User: The site on this bacterial DUF4248 domain-containing protein is largely helical, with greasy side chains and tyrosines lying among charged ones. How can an antibody Fv cover the former while accommodating the latter?

Target: MEIEPRSYGKSELAMLYFPKSDPSAALKRLNRWIDNISELKLCLEECHTKKAAKYWSRKQVILITYYLGEP

Starting Fv: VH: QITLKESGPTLVKPTQTLTLTCSFSGFSMSDVRLAVGWIRQPPGKALEWLALILWGDLAFHTTSLKTRLTISKDTSKNQVVLTMTNMDPVDTATYYCARTNYRTSNSMAAFDIWGQGTTVTVSS VL: ELVLTQPPSVSAAPGQKVTISCSGSSSNIGRADVSWYQQLPGTAPKLLIYDSNKRASGIPDRFSGSKSGTSATLGITGLQTGDEADYYCGTFDSSLQAVVFGGGTELTVL

Backbone model:
């Protein structure tokens, strides 16, 4: 599955990384991987997200993929 | 063997736009974990980071020069291009391109391979 | 005002040990690893240390790095006259979303 440099739903992106998990479990697991990389975690927090965001922005997706590699 | 080489004009006049090209071999910017950046060094002064570009064309720029800098890439040509507008004599420096490799390090800012640099003089 | 602060110069005699400090903040050294570069006169910088404490390929083990809190240290033992150079620390600052370098330290071997 190729990742595209675009916005993704947070569960949508997590399911690319963990396709055998249910969406909630996949999201929790992806969040743990992100939290373990302090540079990435802070960088994602400093991206300006305006709502209770259910999506990663294009910028955030490019950053996540840089730090974690392709799904 | 991994190499990067800077090219472009060595002399520009104040107010002109500088365009520098980083041509590299031995790696591809299609690799999502590689990034290429630009660093400059005025004569006798410290290194100053300018810009960095990731896969997907996401770019970061030093805050003080953000309105003057554009960084882009052509993955098929193995090139990264820096454009800096409104050049001034204080911009006289050696300009380096360099890459980072997140496959081998835990930081976006670990520049493992550098070009030799190109000296740009800004003078009337 | 630099984001990363280094002493402007340090010196020691051949065979001695020197340390070079790099002071930052929680948005950079506190959350990201540090790299160190050697720049010999007239040459491009060369990576010495990455991931705060790992030597780059070909770097002798008398060069070492560490970090604690928001500060990092480069150590050089067994100083040689060929070690006279400028030394820079660098890291990523997540709040600025920018690479930051220290101002450099001139090492003199007397």
């Amino acid at each position: 599955m190729e990742i595209e440099p675009r916005s993704y739903g947070k569960s949508e992106l997590a399911m690319l990384y963990f396709p055998k998990s249910d969406p909630s479990a996949a999201l929790k697991r992806l969040n743990r991987w992100i939290d373990n990389i302090s540079e990435l975690k802070l960088c994602l927090e400093e991206c300006h997200t305006k709502k209770a965001a259910k999506y990663w922005s294009r910028k955030q997706v490019i950053l996540i993929t840089y730090y974690l590699g392709e799904p | 063997q991994i190499t990067l080489k800077e090219s472009g004009p060595t002399l520009v006049k104040p107010t002109q736009t500088l365009t520098l090209t980083c041509s590299f071999s031995g790696f591809s910017m299609s690799d999502v974990r590689l990034a290429v950046g630009w660093i400059r060094q005025p004569p006798g002064k410290a290194l100053e980071w300018l810009a960095l570009i990731l896969w997907g064309d996401l770019a970061f720029h030093t805050t003080s020069l953000k309105t003057r800098l554009t960084i882009s890439k052509d993955t098929s040509k193995n090139q990264v291009v820096l454009t800096m507008t409104n050049m001034d004599p204080v911009d006289t420096a050696t300009y380096y391109c360099a890459r980072t490799n997140y496959r081998t390090s835990n930081s976006m800012a670990a520049f493992d391979i550098w070009g030799q640099g190109t000296t740009v003089t800004v003078s009337s | 005002e630099l984001v990363l602060t280094q002493p402007p110069s340090v010196s020691a005699a051949p065979g001695q040990k020197v340390t070079i400090s790099c002071s930052g903040s929680s948005s950079n050294i506190g959350r990201a690893d540090v790299s160190w570069y050697q720049q010999l006169p007239g040459t491009a910088p060369k990576l010495l240390i990455y991931d705060s404490n790992k030597r780059a390929s070909g770097i002798p083990d008398r060069f070492s790095g560490s970090k604690s809190g928001t500060s990092a240290t480069l150590g050089i033992t067994g100083l040689q006259t060929g070690d006279e150079a400028d030394y820079y620390c660098g890291t990523f600052d997540s709040s600025l979303q920018a690479v930051v370098f220290g101002g450099g330290t001139e090492l003199t071997v007397l």

Reply: A ranked series of variants offers clues. The structures and the effects of substitutions are all computed, not measured. Each step modifies the incumbent, the best design so far. Heavy-chain and light-chain residues are the antibody's, and numbering runs sequentially along each chain.

User: With heavy-chain G56A and light-chain S94G, would the Fv hold the target more firmly?

Reply: No, far less firmly, by prediction. Originally, heavy-chain Gly56 hydrogen-bonds through its backbone to target Arg58, and light-chain Ser94 rests against target Leu42. The variant cannot be placed reliably, and neither substitution can be blamed alone.

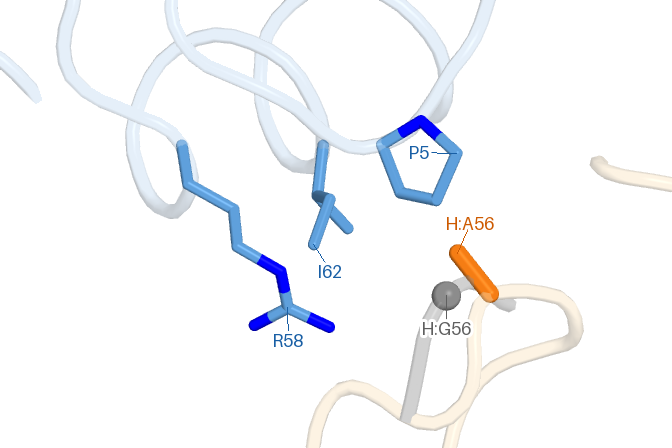
Heavy-chain G56A overlaid on the earlier pose, with the old residue gray, the new orange, and target Pro5, Arg58 and Ile62 blue. Each close-up shows one of several predicted models, with close polar atoms joined by dashes; the text goes by what most predictions agree on, which may be fewer bonds.

User: Is the variant with heavy-chain L34M and Y102F plus light-chain R31W and Q97F a poorer binder than the incumbent?

Reply: Yes, it is predicted to be far poorer. In the incumbent, heavy-chain Tyr102 lies against target Tyr66 and Tyr67, and light-chain Arg31 against target Leu42, while the other two positions only graze the site. No dependable pose emerges to explain the loss.

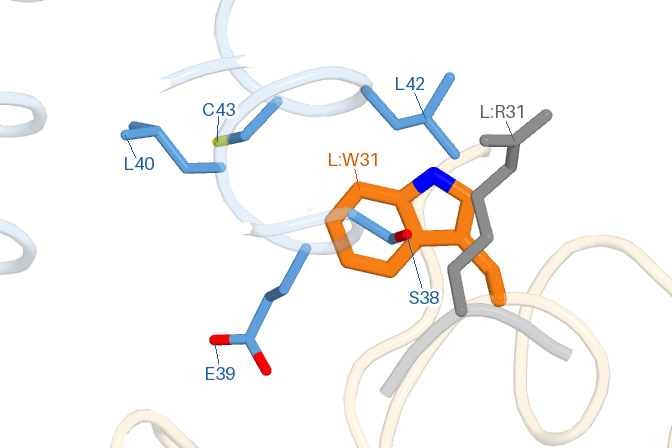
Light-chain R31W overlaid on the earlier pose, near target Ser38, Glu39 and Leu42.

User: Would heavy-chain L34E, Y102F and S107H with light-chain S27D hurt binding?

Reply: No, they are predicted to help, and all four carry forward. Heavy-chain Phe102, lacking the hydroxyl, trades target Tyr66 for the nonpolar Ile37 and keeps Tyr67. The other three make marginal contact at most. Heavy-chain Thr100 and Met108 lose interactions with target Tyr66, so the source of the gain is unclear.

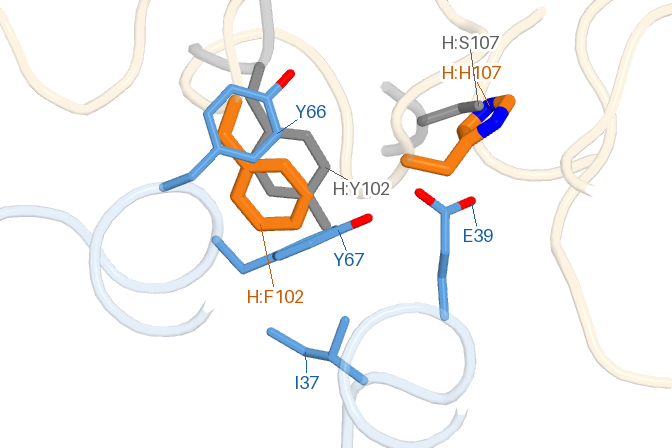
Heavy-chain Y102F and S107H with target Ile37, Glu39, Tyr66 and Tyr67.

User: Would heavy-chain V32L, F102W and M108H with light-chain Q97K give a firmer hold?

Reply: No, the predicted hold is far weaker. All four original residues touch the target, including light-chain Gln97 at target Glu46. Bulkier replacements may crowd the interface, but the pose is too uncertain to tell.

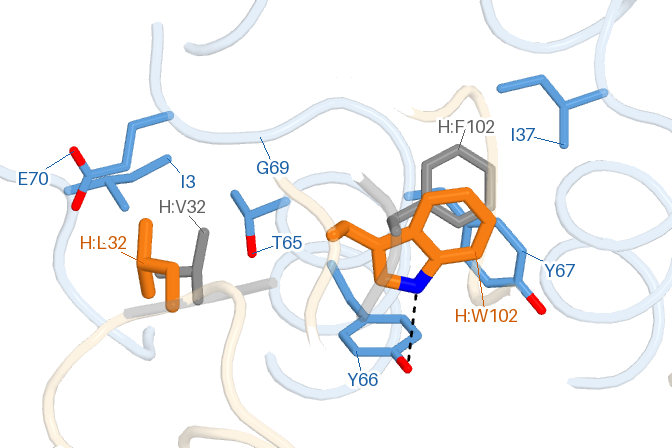
Heavy-chain V32L and F102W with target Ile37, Thr65, Tyr67 and Glu70.

User: Is heavy-chain M108H alone a poorer binder?

Reply: Yes, poorer in the prediction. Met108 lies against target Tyr67 and makes a backbone hydrogen bond to target Glu39, whereas histidine merely brushes Glu39. A flexible, nonpolar side chain probably fits here better than a polar ring.

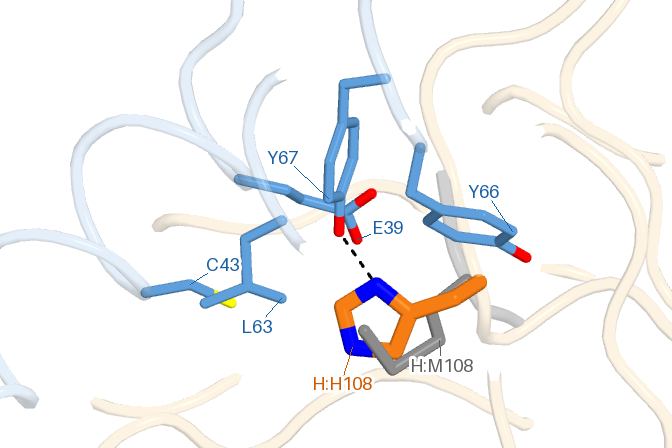
Heavy-chain M108H with target Glu39, Tyr66 and Tyr67.

User: Would heavy-chain G56D hurt how the Fv sticks?

Reply: Yes, it is predicted to hurt badly. Aspartate keeps the backbone bond to target Arg58, adds a salt bridge to it and touches target Pro5. However, heavy-chain Leu54 loses target Ile62, and heavy-chain Trp55 loses target Ile3 and Glu4. Glycine's small size or backbone freedom may let those neighbours settle.

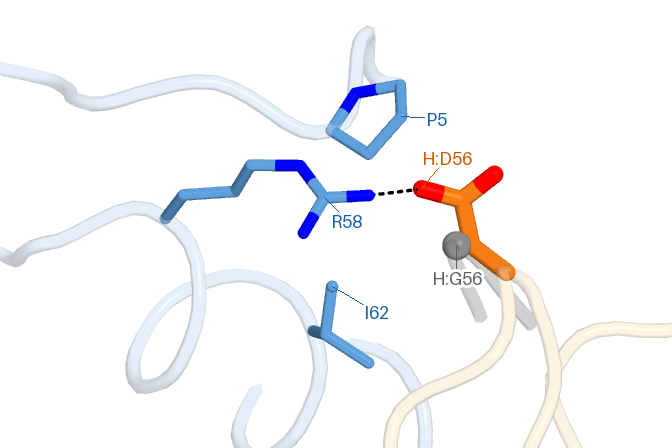
Heavy-chain G56D with target Pro5, Arg58 and Ile62.

User: With heavy-chain E34M and G56W, would it hold more firmly?

Reply: No, far less firmly, as modelled. No trustworthy pose shows whether the bond to target Arg58 survives. The result fits a need for glycine at heavy-chain 56, though this step does not isolate it.

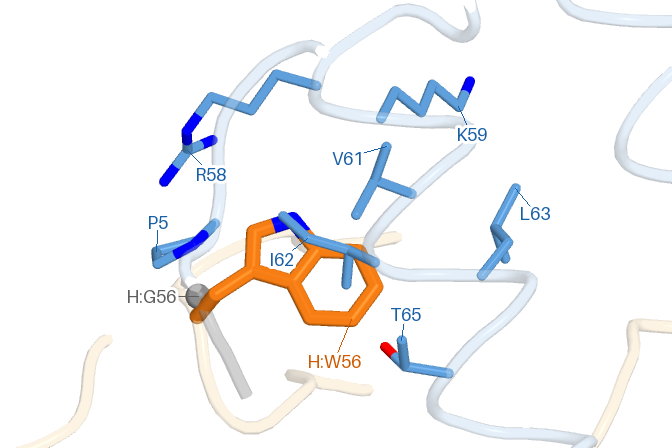
Heavy-chain G56W overlaid on the earlier pose, near target Pro5, Arg58 and Ile62.

User: Is the heavy-chain E34I variant a poorer binder?

Reply: Yes, it is computed to be poorer. Both residues only skim target Tyr66, and heavy-chain Thr100 even regains its hydrogen bond to that tyrosine. The contacts do not explain the preference for glutamate.

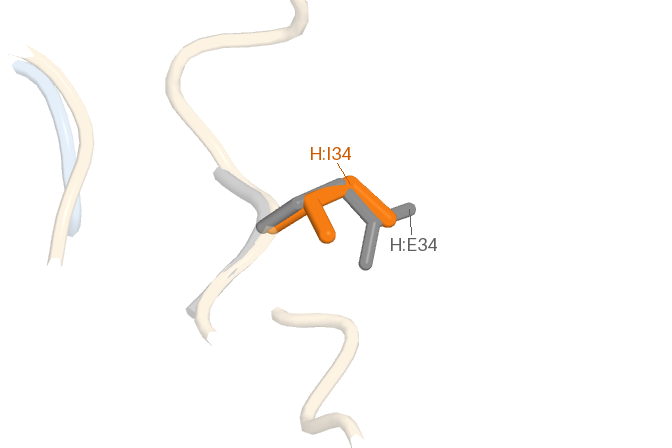
Heavy-chain E34I, with no target residue close enough to draw.

User: Would heavy-chain E34A, L54K and L58F with light-chain F92L hurt?

Reply: Yes, a large loss is predicted. The two heavy-chain leucines cover target Lys59, Ile62, Leu63 and Tyr66, while light-chain Phe92 covers target Glu39 and Cys43. Putting lysine's charge against a greasy patch could be costly, but the variant has no reliable pose to support that.

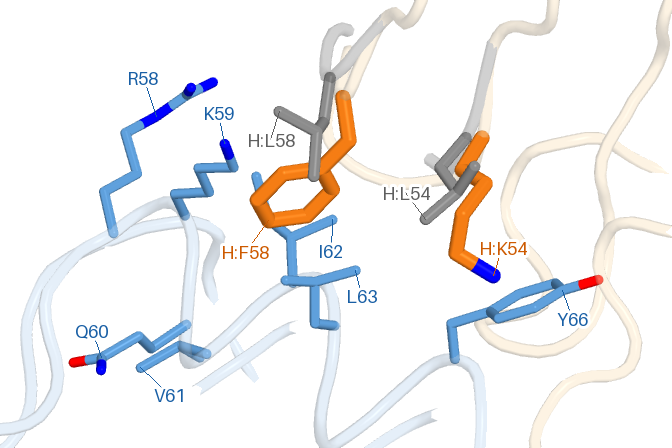
Heavy-chain L58F and L54K overlaid on the earlier pose, near target Lys59, Ile62, Leu63 and Tyr66.

User: Would heavy-chain F102A make the hold firmer?

Reply: Yes, firmer by prediction, making this the new incumbent. Phenylalanine touches target Ile37 and Tyr67, whereas alanine sits against Tyr66. Removing the ring may let the loop settle more comfortably beside that tyrosine.

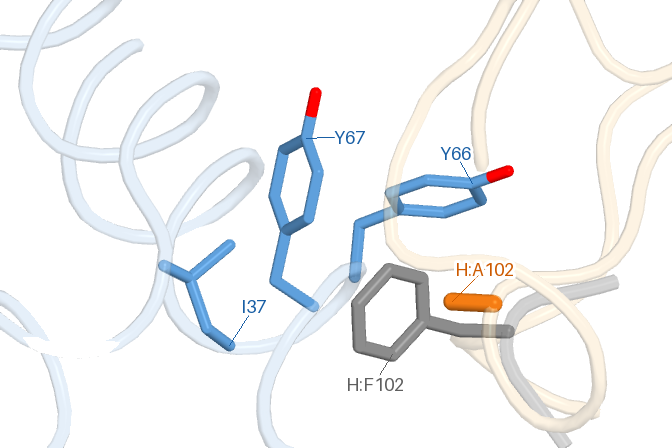
Heavy-chain F102A with target Ile37, Tyr66 and Tyr67.

User: Is the variant with heavy-chain R33W, T100Y, N101S and H107K a poorer binder?

Reply: Yes, far poorer, as computed. Heavy-chain Arg33 hydrogen-bonds to the backbone of target Leu68 and touches Gly69, and tryptophan does neither. Heavy-chain Tyr100 and Lys107 gain bonds to target Glu39, but heavy-chain Met108 loses its own. The new bonds may come at the expense of a better arrangement.

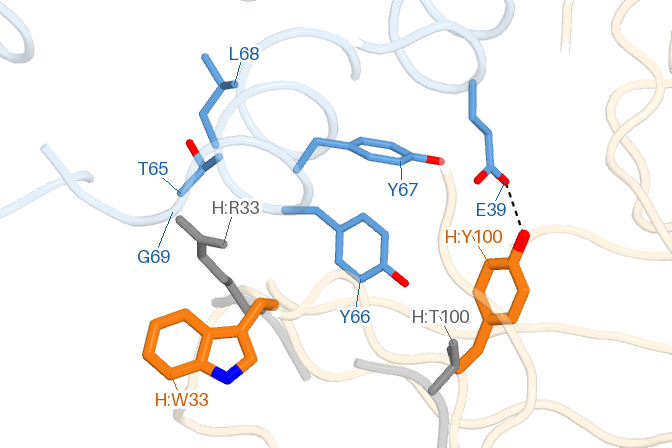
Heavy-chain R33W and T100Y with target Glu39, Tyr66, Leu68 and Gly69.

User: Would heavy-chain V32L hurt binding?

Reply: No, the prediction suggests no real effect, so valine stays. It spans target Thr65, Gly69 and Glu70, while leucine meets only Glu70. The extra carbon seems tolerated but unrewarded.

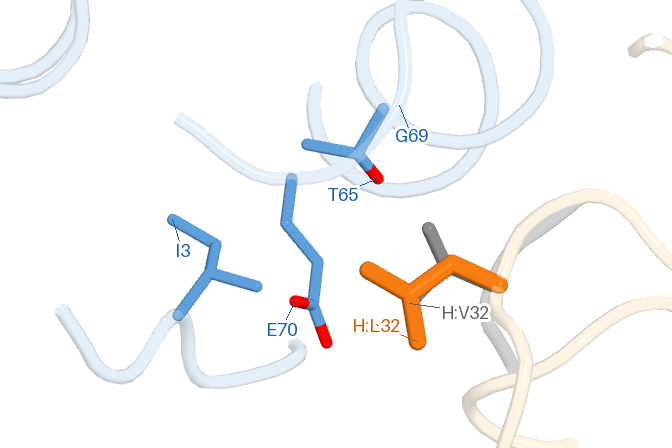
Heavy-chain V32L with target Thr65, Gly69 and Glu70.

User: With heavy-chain V32N and T100D, would the Fv hold more firmly?

Reply: No, it is expected to hold far less firmly. Heavy-chain Asp100 gains a backbone bond to target Tyr66, but heavy-chain Asn32 lacks valine's contact with target Gly69, and heavy-chain Trp55 loses target Ile3 and Glu4. Either polar replacement might be shifting the fit.

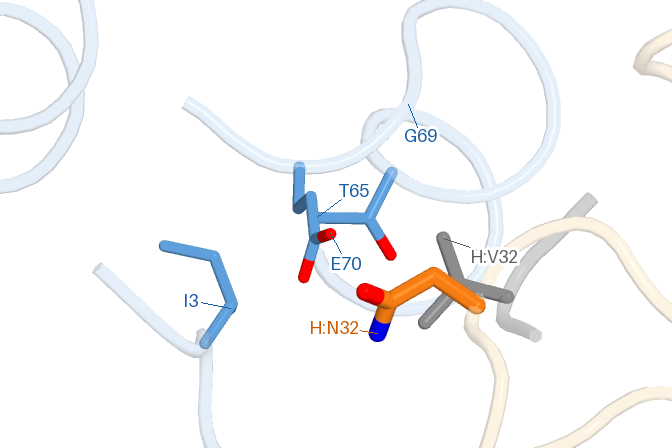
Heavy-chain V32N with target Ile3, Thr65, Gly69 and Glu70.

User: Is the heavy-chain N106H variant a poorer binder?

Reply: No, it is predicted to be equivalent, and the incumbent stands. Asparagine grazes target Ile37, Glu39 and Tyr67. Histidine leans more fully on Ile37, apparently to little benefit.

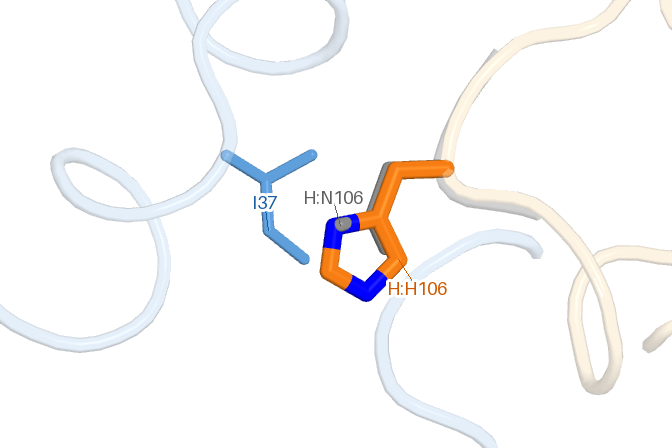
Heavy-chain N106H with target Ile37.

User: Would heavy-chain V32N, L54F, W55Y and T100N hurt?

Reply: Yes, they are predicted to hurt. Heavy-chain Tyr55 still reaches target Ile62 and Thr65, but lacks tryptophan's spread over Ile3, Glu4 and Pro5 and its bond to the Ile62 backbone. The asparagines add hydrogen bonds to target Glu70 and Tyr66. Losing the broad indole ring is a plausible cause, though not an isolated one.

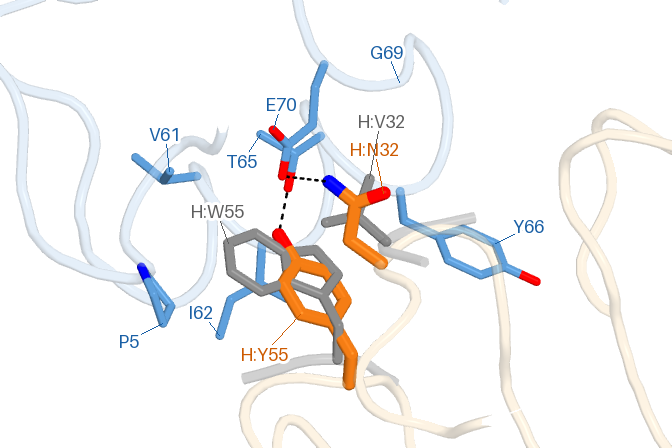
Heavy-chain W55Y and V32N with target Pro5, Ile62, Thr65 and Glu70.

User: Would heavy-chain H107S with light-chain A32L give a firmer hold?

Reply: Yes, the modelled hold is firmer, and both carry forward. The old residues scarcely reach target Glu39. Now heavy-chain Ser107 hydrogen-bonds to it, and light-chain Leu32 covers target Ser38, Glu39 and Leu42. A hydroxyl suits a carboxylate, and leucine reaches surface that alanine cannot, so either or both may contribute.

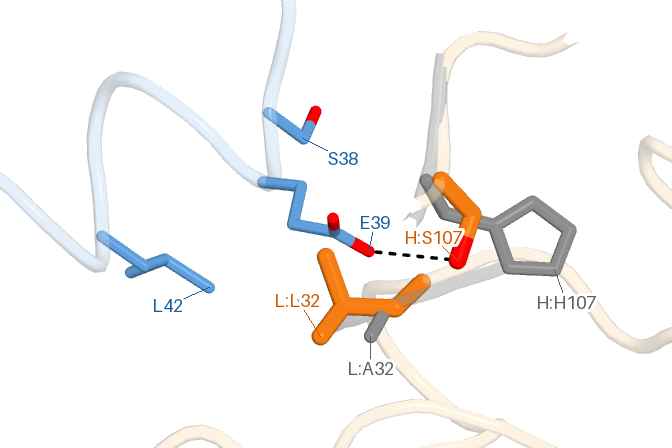
Light-chain A32L and heavy-chain H107S with target Ser38, Glu39 and Leu42.

User: Is the variant with heavy-chain R33Q, A35G and A102R plus light-chain Q97M a poorer binder?

Reply: No, it is computed to be about equal, and is not kept. Heavy-chain Arg102 engages target Tyr66 and Tyr67, and light-chain Met97 adds target Cys43. Meanwhile, heavy-chain Gly35 largely loses target Tyr66, and heavy-chain Gln33 bonds to the target backbone at Tyr66 instead of Leu68. Gains and losses may cancel.

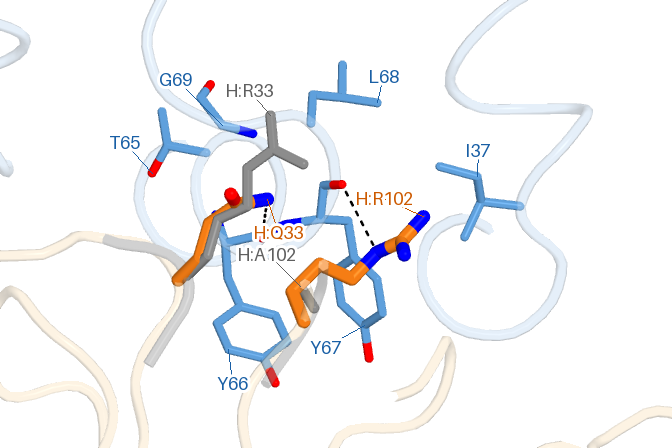
Heavy-chain R33Q and A102R with target Tyr66, Tyr67, Leu68 and Gly69.

User: Which design ranks best, and what does this target want?

Reply: The best carries heavy-chain L34E and Y102A with light-chain S27D and A32L, heavy-chain 107 having returned to serine. It is predicted to bind far better than the start, with a confidently modelled interface.

Its sequence: VH: QITLKESGPTLVKPTQTLTLTCSFSGFSMSDVREAVGWIRQPPGKALEWLALILWGDLAFHTTSLKTRLTISKDTSKNQVVLTMTNMDPVDTATYYCARTNARTSNSMAAFDIWGQGTTVTVSS VL: ELVLTQPPSVSAAPGQKVTISCSGSSDNIGRLDVSWYQQLPGTAPKLLIYDSNKRASGIPDRFSGSKSGTSATLGITGLQTGDEADYYCGTFDSSLQAVVFGGGTELTVL

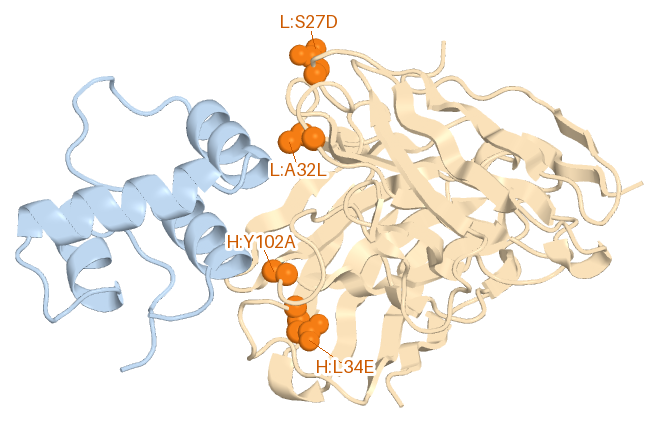
The whole final complex, with the target pale blue, the Fv pale orange and side chains that differ from the start as orange spheres.

The predictions favor a nonpolar core of heavy-chain Leu54, Trp55, Leu58 and Phe60 over target Ile62, Leu63 and Tyr66, with the tryptophan extending to target Ile3 through Pro5 and heavy-chain Gly56 beside target Arg58. Heavy-chain Val32 and Arg33 cover the target's tail around Gly69. Around target Glu39 and Leu42, they favor hydrogen bonds from heavy-chain Ser107 and the Met108 backbone, flanked by nonpolar light-chain Leu32 and Phe92.

On the heavy chain, alanine outranks phenylalanine at 102, though arginine is tolerated alongside other substitutions, and glutamate outranks isoleucine at 34. The predictions argue against replacing heavy-chain Gly56, putting histidine at heavy-chain 108, or adding polar contacts at the cost of the tryptophan's packing.